# Shaping a nanobody against a DUF1801 protein

A lone phenylalanine, the site's only aromatic residue, sat among leucines, lysines and glutamates on a mostly helical face of the target, a DUF1801 domain-containing protein from Planctomycetota. Every structure and outcome here came from computation, and none was measured at the bench.

Target: MAKAVLKSAKTKASVASFVNKQSPQQKKESKALVKIMREVTGSKPAMWGESLIGFGDVHLKYASGRELDWFKIGFSPRKNNLSLYVLCESPLVDSLLNQLGPHKRGKGCLYIRSLDIIDLTVLEKIIKLASKFKKGGCV

Starting nanobody: QVQLQESGGGLVQAGGSLRLSCAASGSLSSNIMVGWYRQAPGKQREFVAISLGGVPDYAGSVKGRFTISRDNAKNTVYLQMNSLEPEDTAVYYCNVDRGLRDYWGQGTQVTVSA

Backbone model:
């Protein structure tokens, strides 16, 4: 991966404070995602930029010799959806997405409107898969 | 609690084949993610193969040479390793995910001589 795009940086801001400021629905969903991702990664959540909650630490080294610290998986509650940084390049991902329920797929990102309209067990498998061999979140 | 026991490792010449087995003490179903990882001396454990719902995936370095399979009736996961190379020398670990928990075997040594 060429290092031509700046990434959000890890901050010292409180994840709990950020989550507690969300709408009641987003707070509920954020707490559920924090529980799942913390258990899957064994890592404490950290804020990245203003609204990204990341789990795990990966060290990226590019062909140029430049190095970058990034998170392994994460999410961002948005006004109208959840952005989930949980996609990897695997044929298992396509099979799981077909079972998930309503969603949109971007480059490395998964977008859902709400946890209430998808199969959470399938989402847990997507998150677990991402934790096994994926570098960072959406790039 | 799932206990895993690997077998089938050993010494083999380059170009040879081995079949690893992993016996699980608990029930395996198609909804359980199973896999193989390996660790060479002085290196980090690395992904080799994974299977969920009959769909496999492989590390690029082993794709086309290795095949993961399983027999759910026997609670056993397999790794068929063909066209072995000295770079495949490692301890191979079986991995099973149940819910959010990972289970690992003790590993089996594979040594590929030139």
């Amino acid at each position: 991966m060429a290092k031509a795009v700046l990434k959000s940086a890890k901050t010292k801001a409180s994840v709990a404070s950020f989550v507690n400021k969300q709408s009641p629905q987003q707070k509920k969903e954020s707490k559920a995602l924090v529980k799942i991702m913390r258990e899957v990664t064994g890592s404490k959540p950290a804020m990245w930029g203003e609204s990204l909650i990341g789990f795990g630490d990966v060290h990226l080294k590019y062909a140029s010799g430049r190095e970058l610290d990034w998170f392994k998986i994460g999410f961002s509650p948005r006004k109208n959806n959840l952005s989930l940084y949980v996609l990897c390049e695997s044929p298992l991902v396509d099979s799981l997405l077909n079972q998930l329920g309503p969603h949109k797929r971007g480059k490395g990102c998964l977008y859902i409107r709400s946890l209430d309209i998808i199969d959470l067990t399938v989402l847990e498998k997507i998150i677990k898969l991402a934790s096994k061999f994926k570098k960072g979140g959406c790039v | 609690q799932v206990q895993l026991q690997e077998s089938g490792g050993g010494l083999v010449q380059a170009g040879g084949s081995l079949r690893l087995s992993c016996a699980a003490s608990g029930s395996l179903s198609s909804n359980i993610m199973v896999g193989w990882y390996r660790q060479a001396p002085g290196k980090q454990r690395e992904f080799v193969a994974i299977s969920l719902g009959g769909v496999p995936d492989y590390a690029g370095s082993v794709k086309g040479r290795f095949t993961i399979s399983r027999d759910n009736a026997k609670n056993t996961v397999y790794l068929q390793m063909n066209s072995l190379e000295p770079e495949d020398t490692a301890v191979y670990y079986c991995n099973v995910d149940r819910g959010l928990r990972d289970y690992w075997g003790q590993g089996t040594q594979v040594t590929v001589s030139a």

Residues were numbered sequentially along each chain, not by an antibody scheme. Substitutions were always in the nanobody, and each mutant was compared with the running best, initially the starting design.

## 1. N31->P, L52->A, L100->Y

In CDR1, N31 grazed target K125; in CDR2, L52 rested on target L92 and L96; in CDR3, L100 lay against target E39 and E124. The mutant was predicted to diminish binding sharply, and no reliable complex emerged. Shortening L52 may have uncovered the target leucines, but no substitution could be singled out.

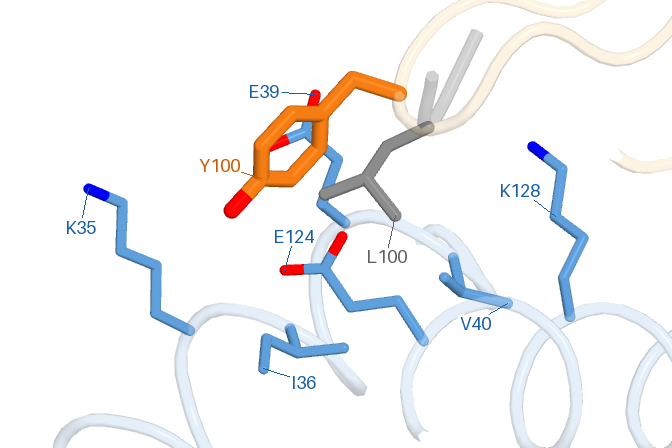
L100->Y laid onto the earlier pose near target E39 and E124, with the old side chain gray, the new one orange and target residues blue. Each close-up shows one of several predicted models, with close polar atoms joined by dashes; the text counts only contacts that most of the models share.

## 2. I50->Y

I50, in CDR2, touched target L92 and K132. The modelled interaction got weaker. Tyrosine reached target L129 and F133 and hydrogen-bonded to K132, but left L92, while nanobody M33 lost K132. The larger ring probably fitted less well despite its new contacts.

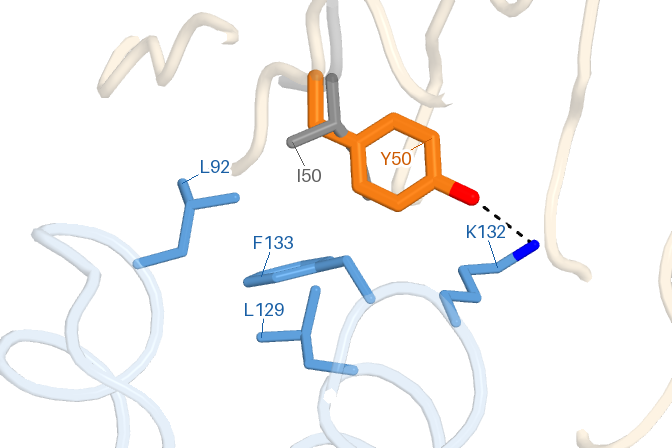
I50->Y with target L92, L129, K132 and F133.

## 3. D97->W

D97, in CDR3, lay against target K128 and formed a salt bridge with K132. This substitution was predicted to boost binding greatly, and the mutant became the running best. Tryptophan spread across target E124, K125 and K128. Charged side chains have nonpolar stems, and covering these apparently outweighed losing the salt bridge and nanobody N95's hydrogen bond to K132.

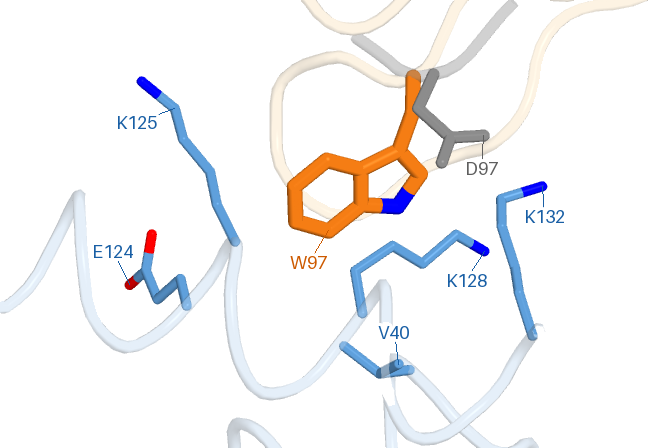
D97->W with target E124, K125, K128 and K132.

## 4. W97->F

W97 covered target E124, K125 and K128. Phenylalanine in its place was predicted to weaken binding. It retained only K128, suggesting that the breadth of tryptophan's double ring mattered beyond aromatic character alone.

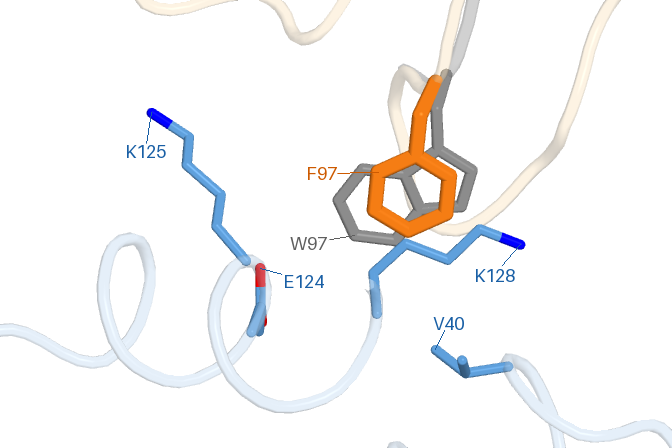
W97->F with target V40, E124, K125 and K128.

## 5. D102->F

D102, in CDR3, formed a salt bridge with target K128. The mutant was predicted to impair binding severely and had no dependable placement. Phenylalanine could not pair with the lysine's charge, a likely cause, although its bulk may also have interfered.

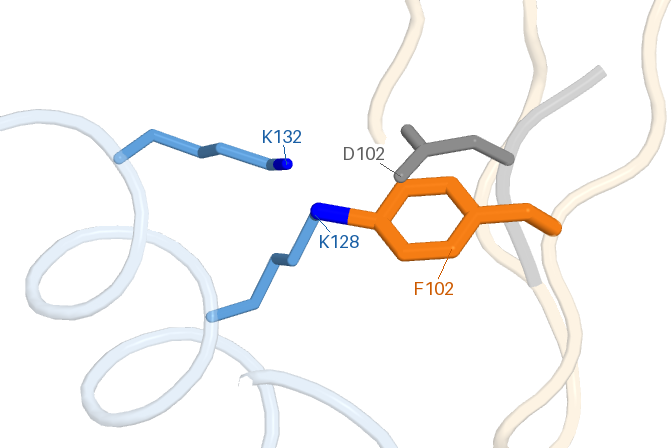
D102->F with target K128 and K132.

## 6. P56->G, L100->Y, R101->K

P56, in CDR2, brushed target P91 and L92. In CDR3, L100 contacted target E39 and E124, and R101 grazed E39. Predicted binding was essentially unchanged, so the running best stayed. Glycine remained marginal, tyrosine kept leucine's partners and added a hydrogen bond to E124, and lysine made no lasting contact. These positions seemed tolerant of this combination.

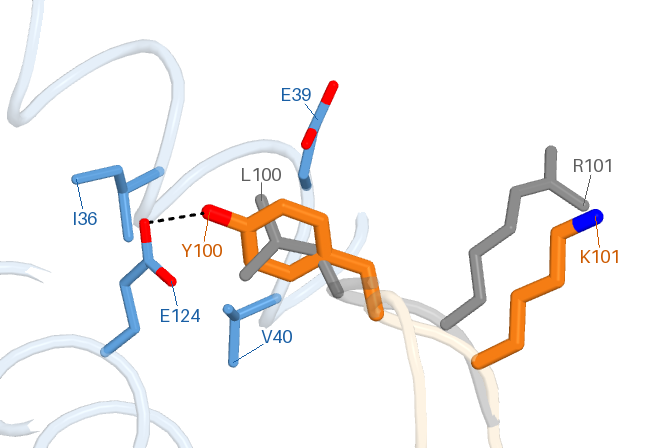
L100->Y and R101->K with target I36, E39, V40 and E124.

## 7. M33->L, L52->F, D57->G

M33, in CDR1, touched target K125, K128 and L129, and L52 touched target L92, L96 and K125. D57, in CDR2, hydrogen-bonded to target S90 and leaned on P91. The modelled interaction got much weaker. The nanobody bound in a different pose, with L33 against target P102, R113 and I117, F52 against target G101 and P102, and G57 disengaged. Altering several central contacts together probably undermined the original fit.

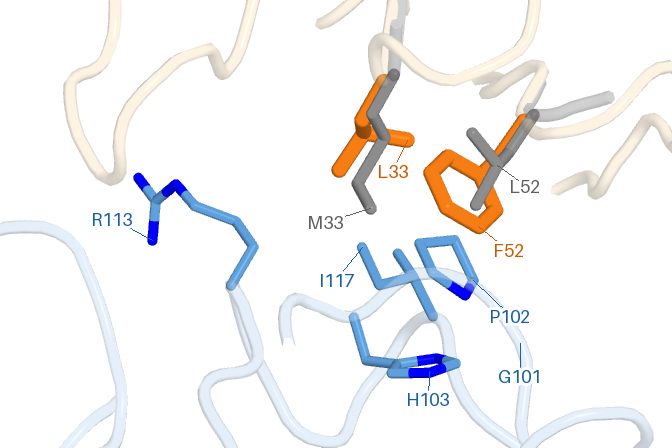
M33->L and L52->F, with the old nanobody laid onto the new pose, near target G101, P102, R113 and I117.

## 8. V55->Y, W97->D, R101->Y

V55, in CDR2, sat on target P91 and L92, W97 spanned target E124, K125 and K128, and R101 skimmed target E39. Together the substitutions were predicted to weaken binding drastically, leaving no trustworthy pose. Giving up tryptophan was a likely cause, given mutant 3, but the tyrosines may have contributed.

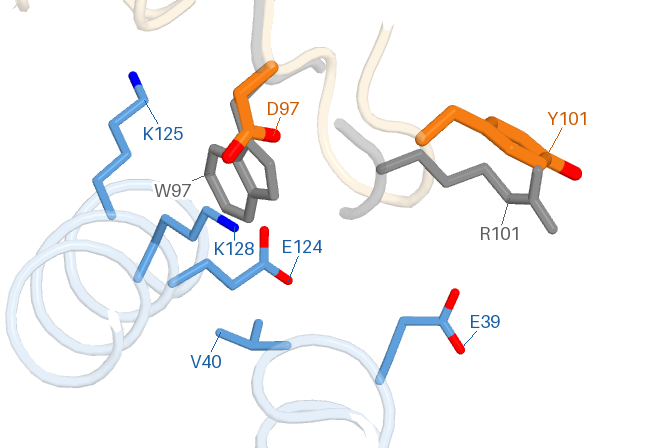
W97->D and R101->Y laid onto the earlier pose near target E39, E124, K125 and K128.

## 9. L28->I, N31->R, G53->D

Neither L28 in CDR1 nor G53 in CDR2 had a steady partner, while N31's backbone hydrogen-bonded to target K125. The modelled interaction got stronger, and all three substitutions were carried into the new running best. I28 stayed clear of the target, R31 kept the backbone bond, and D53 added a hydrogen bond to target Q99. That bond was a plausible explanation, although no mutant isolated it.

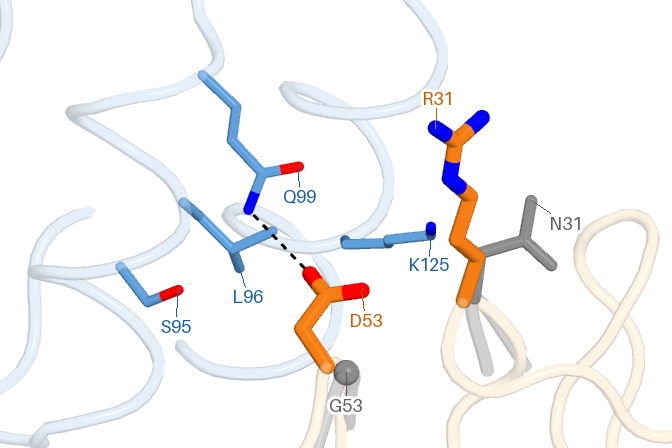
N31->R and G53->D with target S95, L96, Q99 and K125.

## 10. L52->K

L52 nestled against target L92, L96 and K125. Lysine here was predicted to diminish binding greatly, and no convincing complex formed. Placing a positive charge against leucines, beside another lysine, was probably costly.

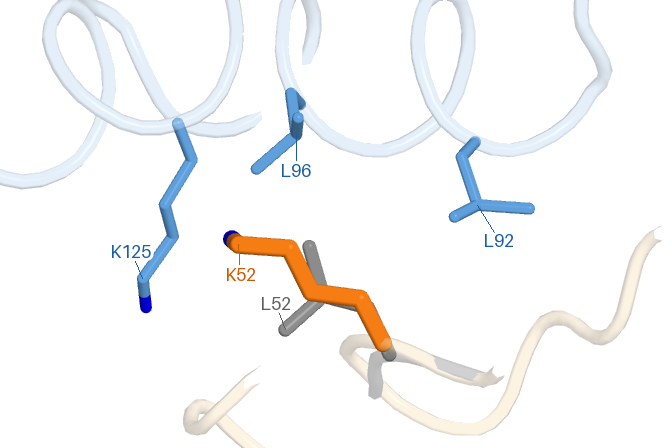
L52->K laid onto the earlier pose near target L92, L96 and K125.

## 11. I50->P

By this stage I50 bridged target L92 and F133. The modelled interaction became far weaker. Proline kept only L92, and despite some new contacts elsewhere, nanobody M33 lost target K125 and K128, and framework Y37 lost its hydrogen bond to target K132. Proline's short reach and constrained backbone may have disturbed the surrounding fit.

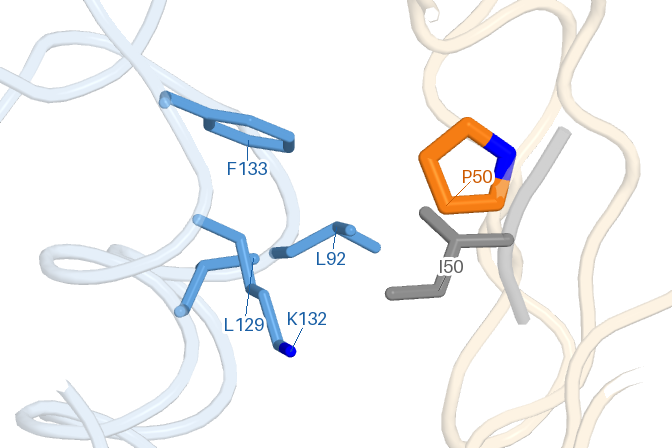
I50->P with target L92, L129, K132 and F133.

## 12. I50->Y, L100->Y, R101->W

I50 contacted target L92 and F133, L100 met target E39 and E124, and R101 brushed E39. This mutant was predicted to impair binding heavily and could not be placed reliably. Y50 had already been unfavorable alone, whereas Y100 had been tolerated in mutant 6, so suspicion fell on Y50 and the untested W101.

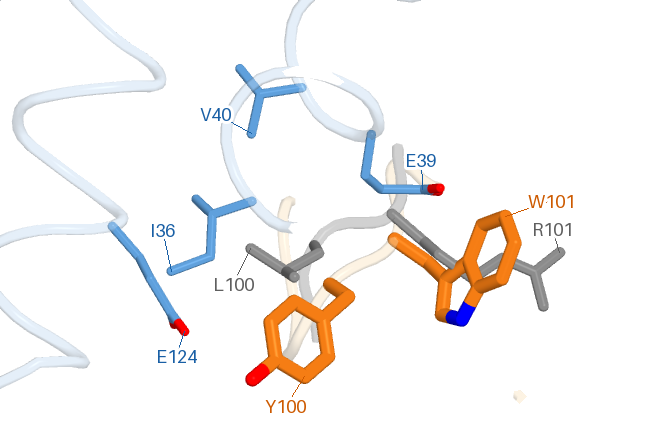
L100->Y and R101->W laid onto the earlier pose near target I36, E39, V40 and E124.

## 13. D57->Y

D57 hydrogen-bonded to target S90 and rested against P91. Tyrosine was predicted to weaken binding substantially, with no settled pose. A short hydrogen-bond acceptor probably suited this spot beside the target's loop better than a bulky ring.

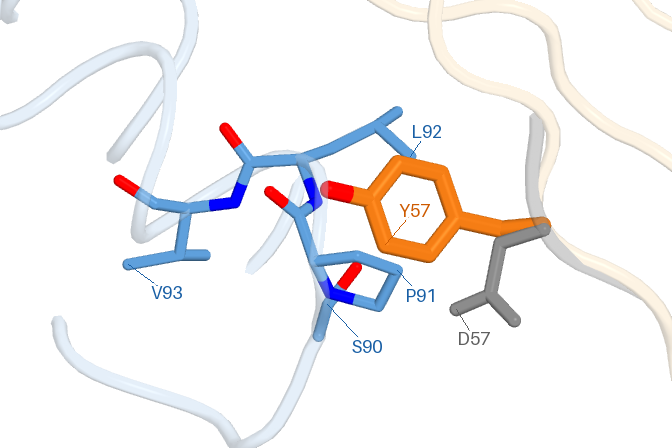
D57->Y laid onto the earlier pose near target S90, P91 and L92.

## 14. D102->N

D102 paired with target K128. Even this similarly sized replacement was predicted to diminish binding steeply. Asparagine lost the salt bridge and only grazed target K132. Nanobody D53 gained a salt bridge to target K125, but R31 and M33 lost that lysine and Y37 lost its bond to K132. Together with mutant 5, this pointed to the negative charge as the important feature.

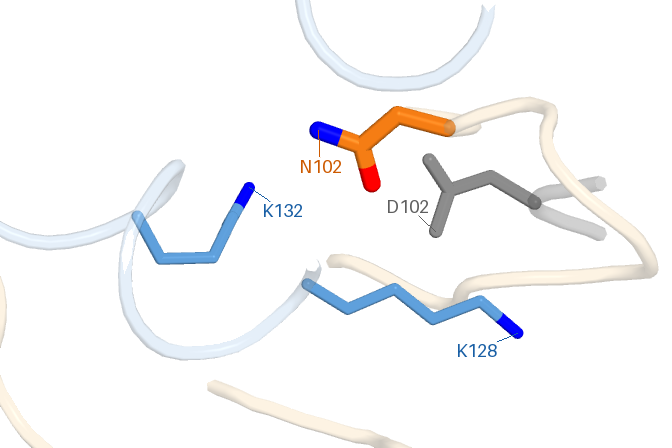
D102->N with target K128 and K132.

## 15. R31->N, L52->I, W97->D

R31's backbone bonded to target K125, L52 touched target L92, L96 and K125, and W97 covered target E124, K125 and K128. The modelled interaction got far weaker. N31 kept the backbone bond, I52 lost K125, and D97 formed salt bridges with target K128 and K132 but left E124 and K125. As in mutant 3, broad coverage seemed to beat charge pairing at position 97, though the other substitutions could have shared the cost.

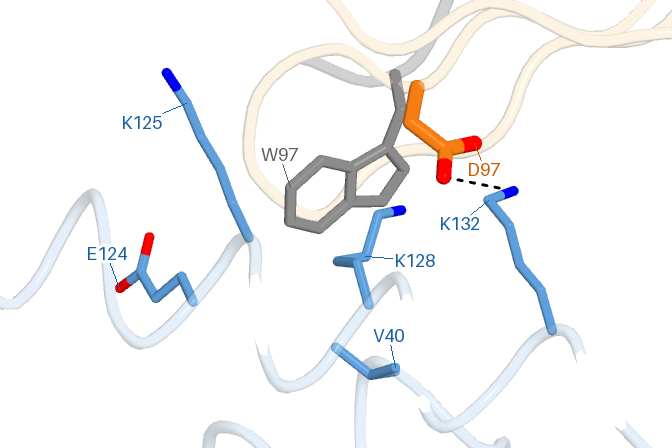
W97->D with target E124, K125, K128 and K132.

## 16. V55->A, L100->E, R101->L

V55 lay on target P91 and L92, L100 on target E39 and E124, and R101 just reached E39. The combination was predicted to impair binding greatly and yielded no credible pose. Glutamate may have repelled the target's glutamates, and alanine offered less nonpolar surface, but these effects could not be separated.

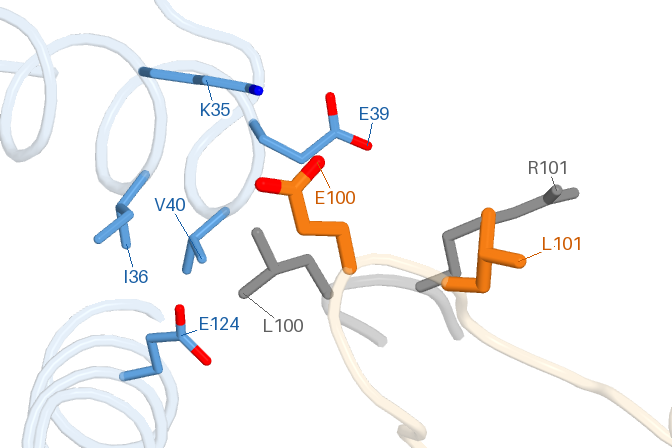
L100->E and R101->L laid onto the earlier pose near target K35, E39 and E124.

## 17. I50->V, D57->S, D102->L

I50 touched target L92 and F133, D57 engaged target S90 and P91, and D102 paired with target K128. The mutant was predicted to weaken binding severely, and its placement was uncertain. Losing the charge at position 102 might have been enough, although the other positions had also proved sensitive.

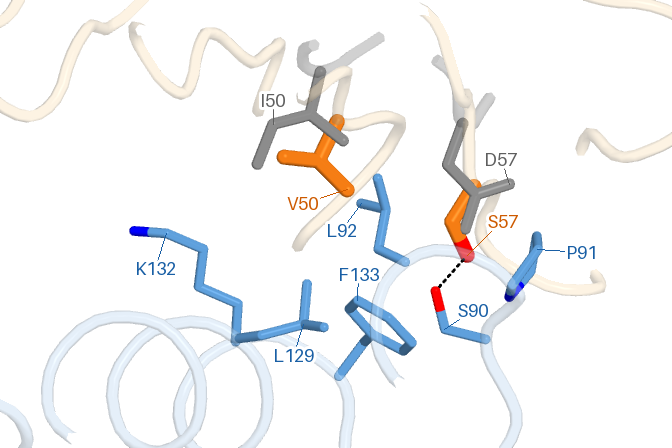
D57->S and I50->V with target S90, P91, L92 and F133.

## What this target wanted

The best design overall was mutant 9, carrying L28->I, N31->R, G53->D and D97->W. It had a confidently modelled interface and was predicted to improve binding greatly over the start.

Final nanobody: QVQLQESGGGLVQAGGSLRLSCAASGSISSRIMVGWYRQAPGKQREFVAISLDGVPDYAGSVKGRFTISRDNAKNTVYLQMNSLEPEDTAVYYCNVWRGLRDYWGQGTQVTVSA

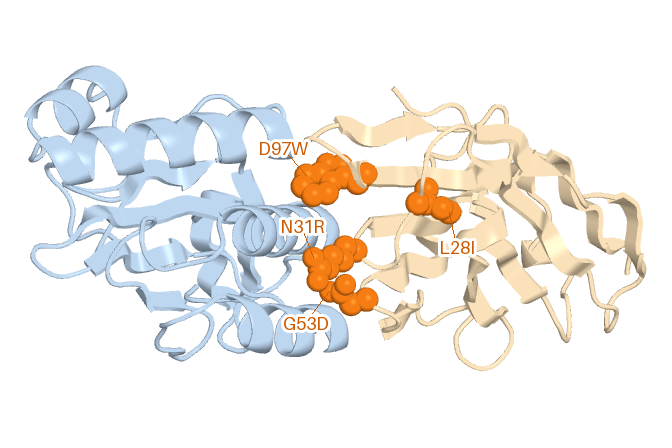
The final complex, with the target pale blue, the nanobody pale orange and side chains that differ from the start as orange spheres.

The predictions favored a nonpolar center, with nanobody I50, L52 and V55 covering target P91, L92, L96 and F133, supported by M33 against L129 and framework F47 against F133. Beside it, they favored a broad tryptophan at nanobody position 97 across target E124, K125 and K128, and a negative charge at position 102 to pair with K128. Hydrogen bonds completed the interface, joining nanobody D57 to target S90, D53 to Q99, Y37 to K132 and the backbone of R31 to K125. Position 100 appeared to accept leucine or tyrosine.

The predictions disfavored tyrosine or proline at nanobody position 50, lysine at 52, a bulky ring at 57, smaller replacements for W97 and neutral replacements for D102. On this lysine-rich surface, they favored a salt bridge at position 102 but broad nonpolar coverage at position 97.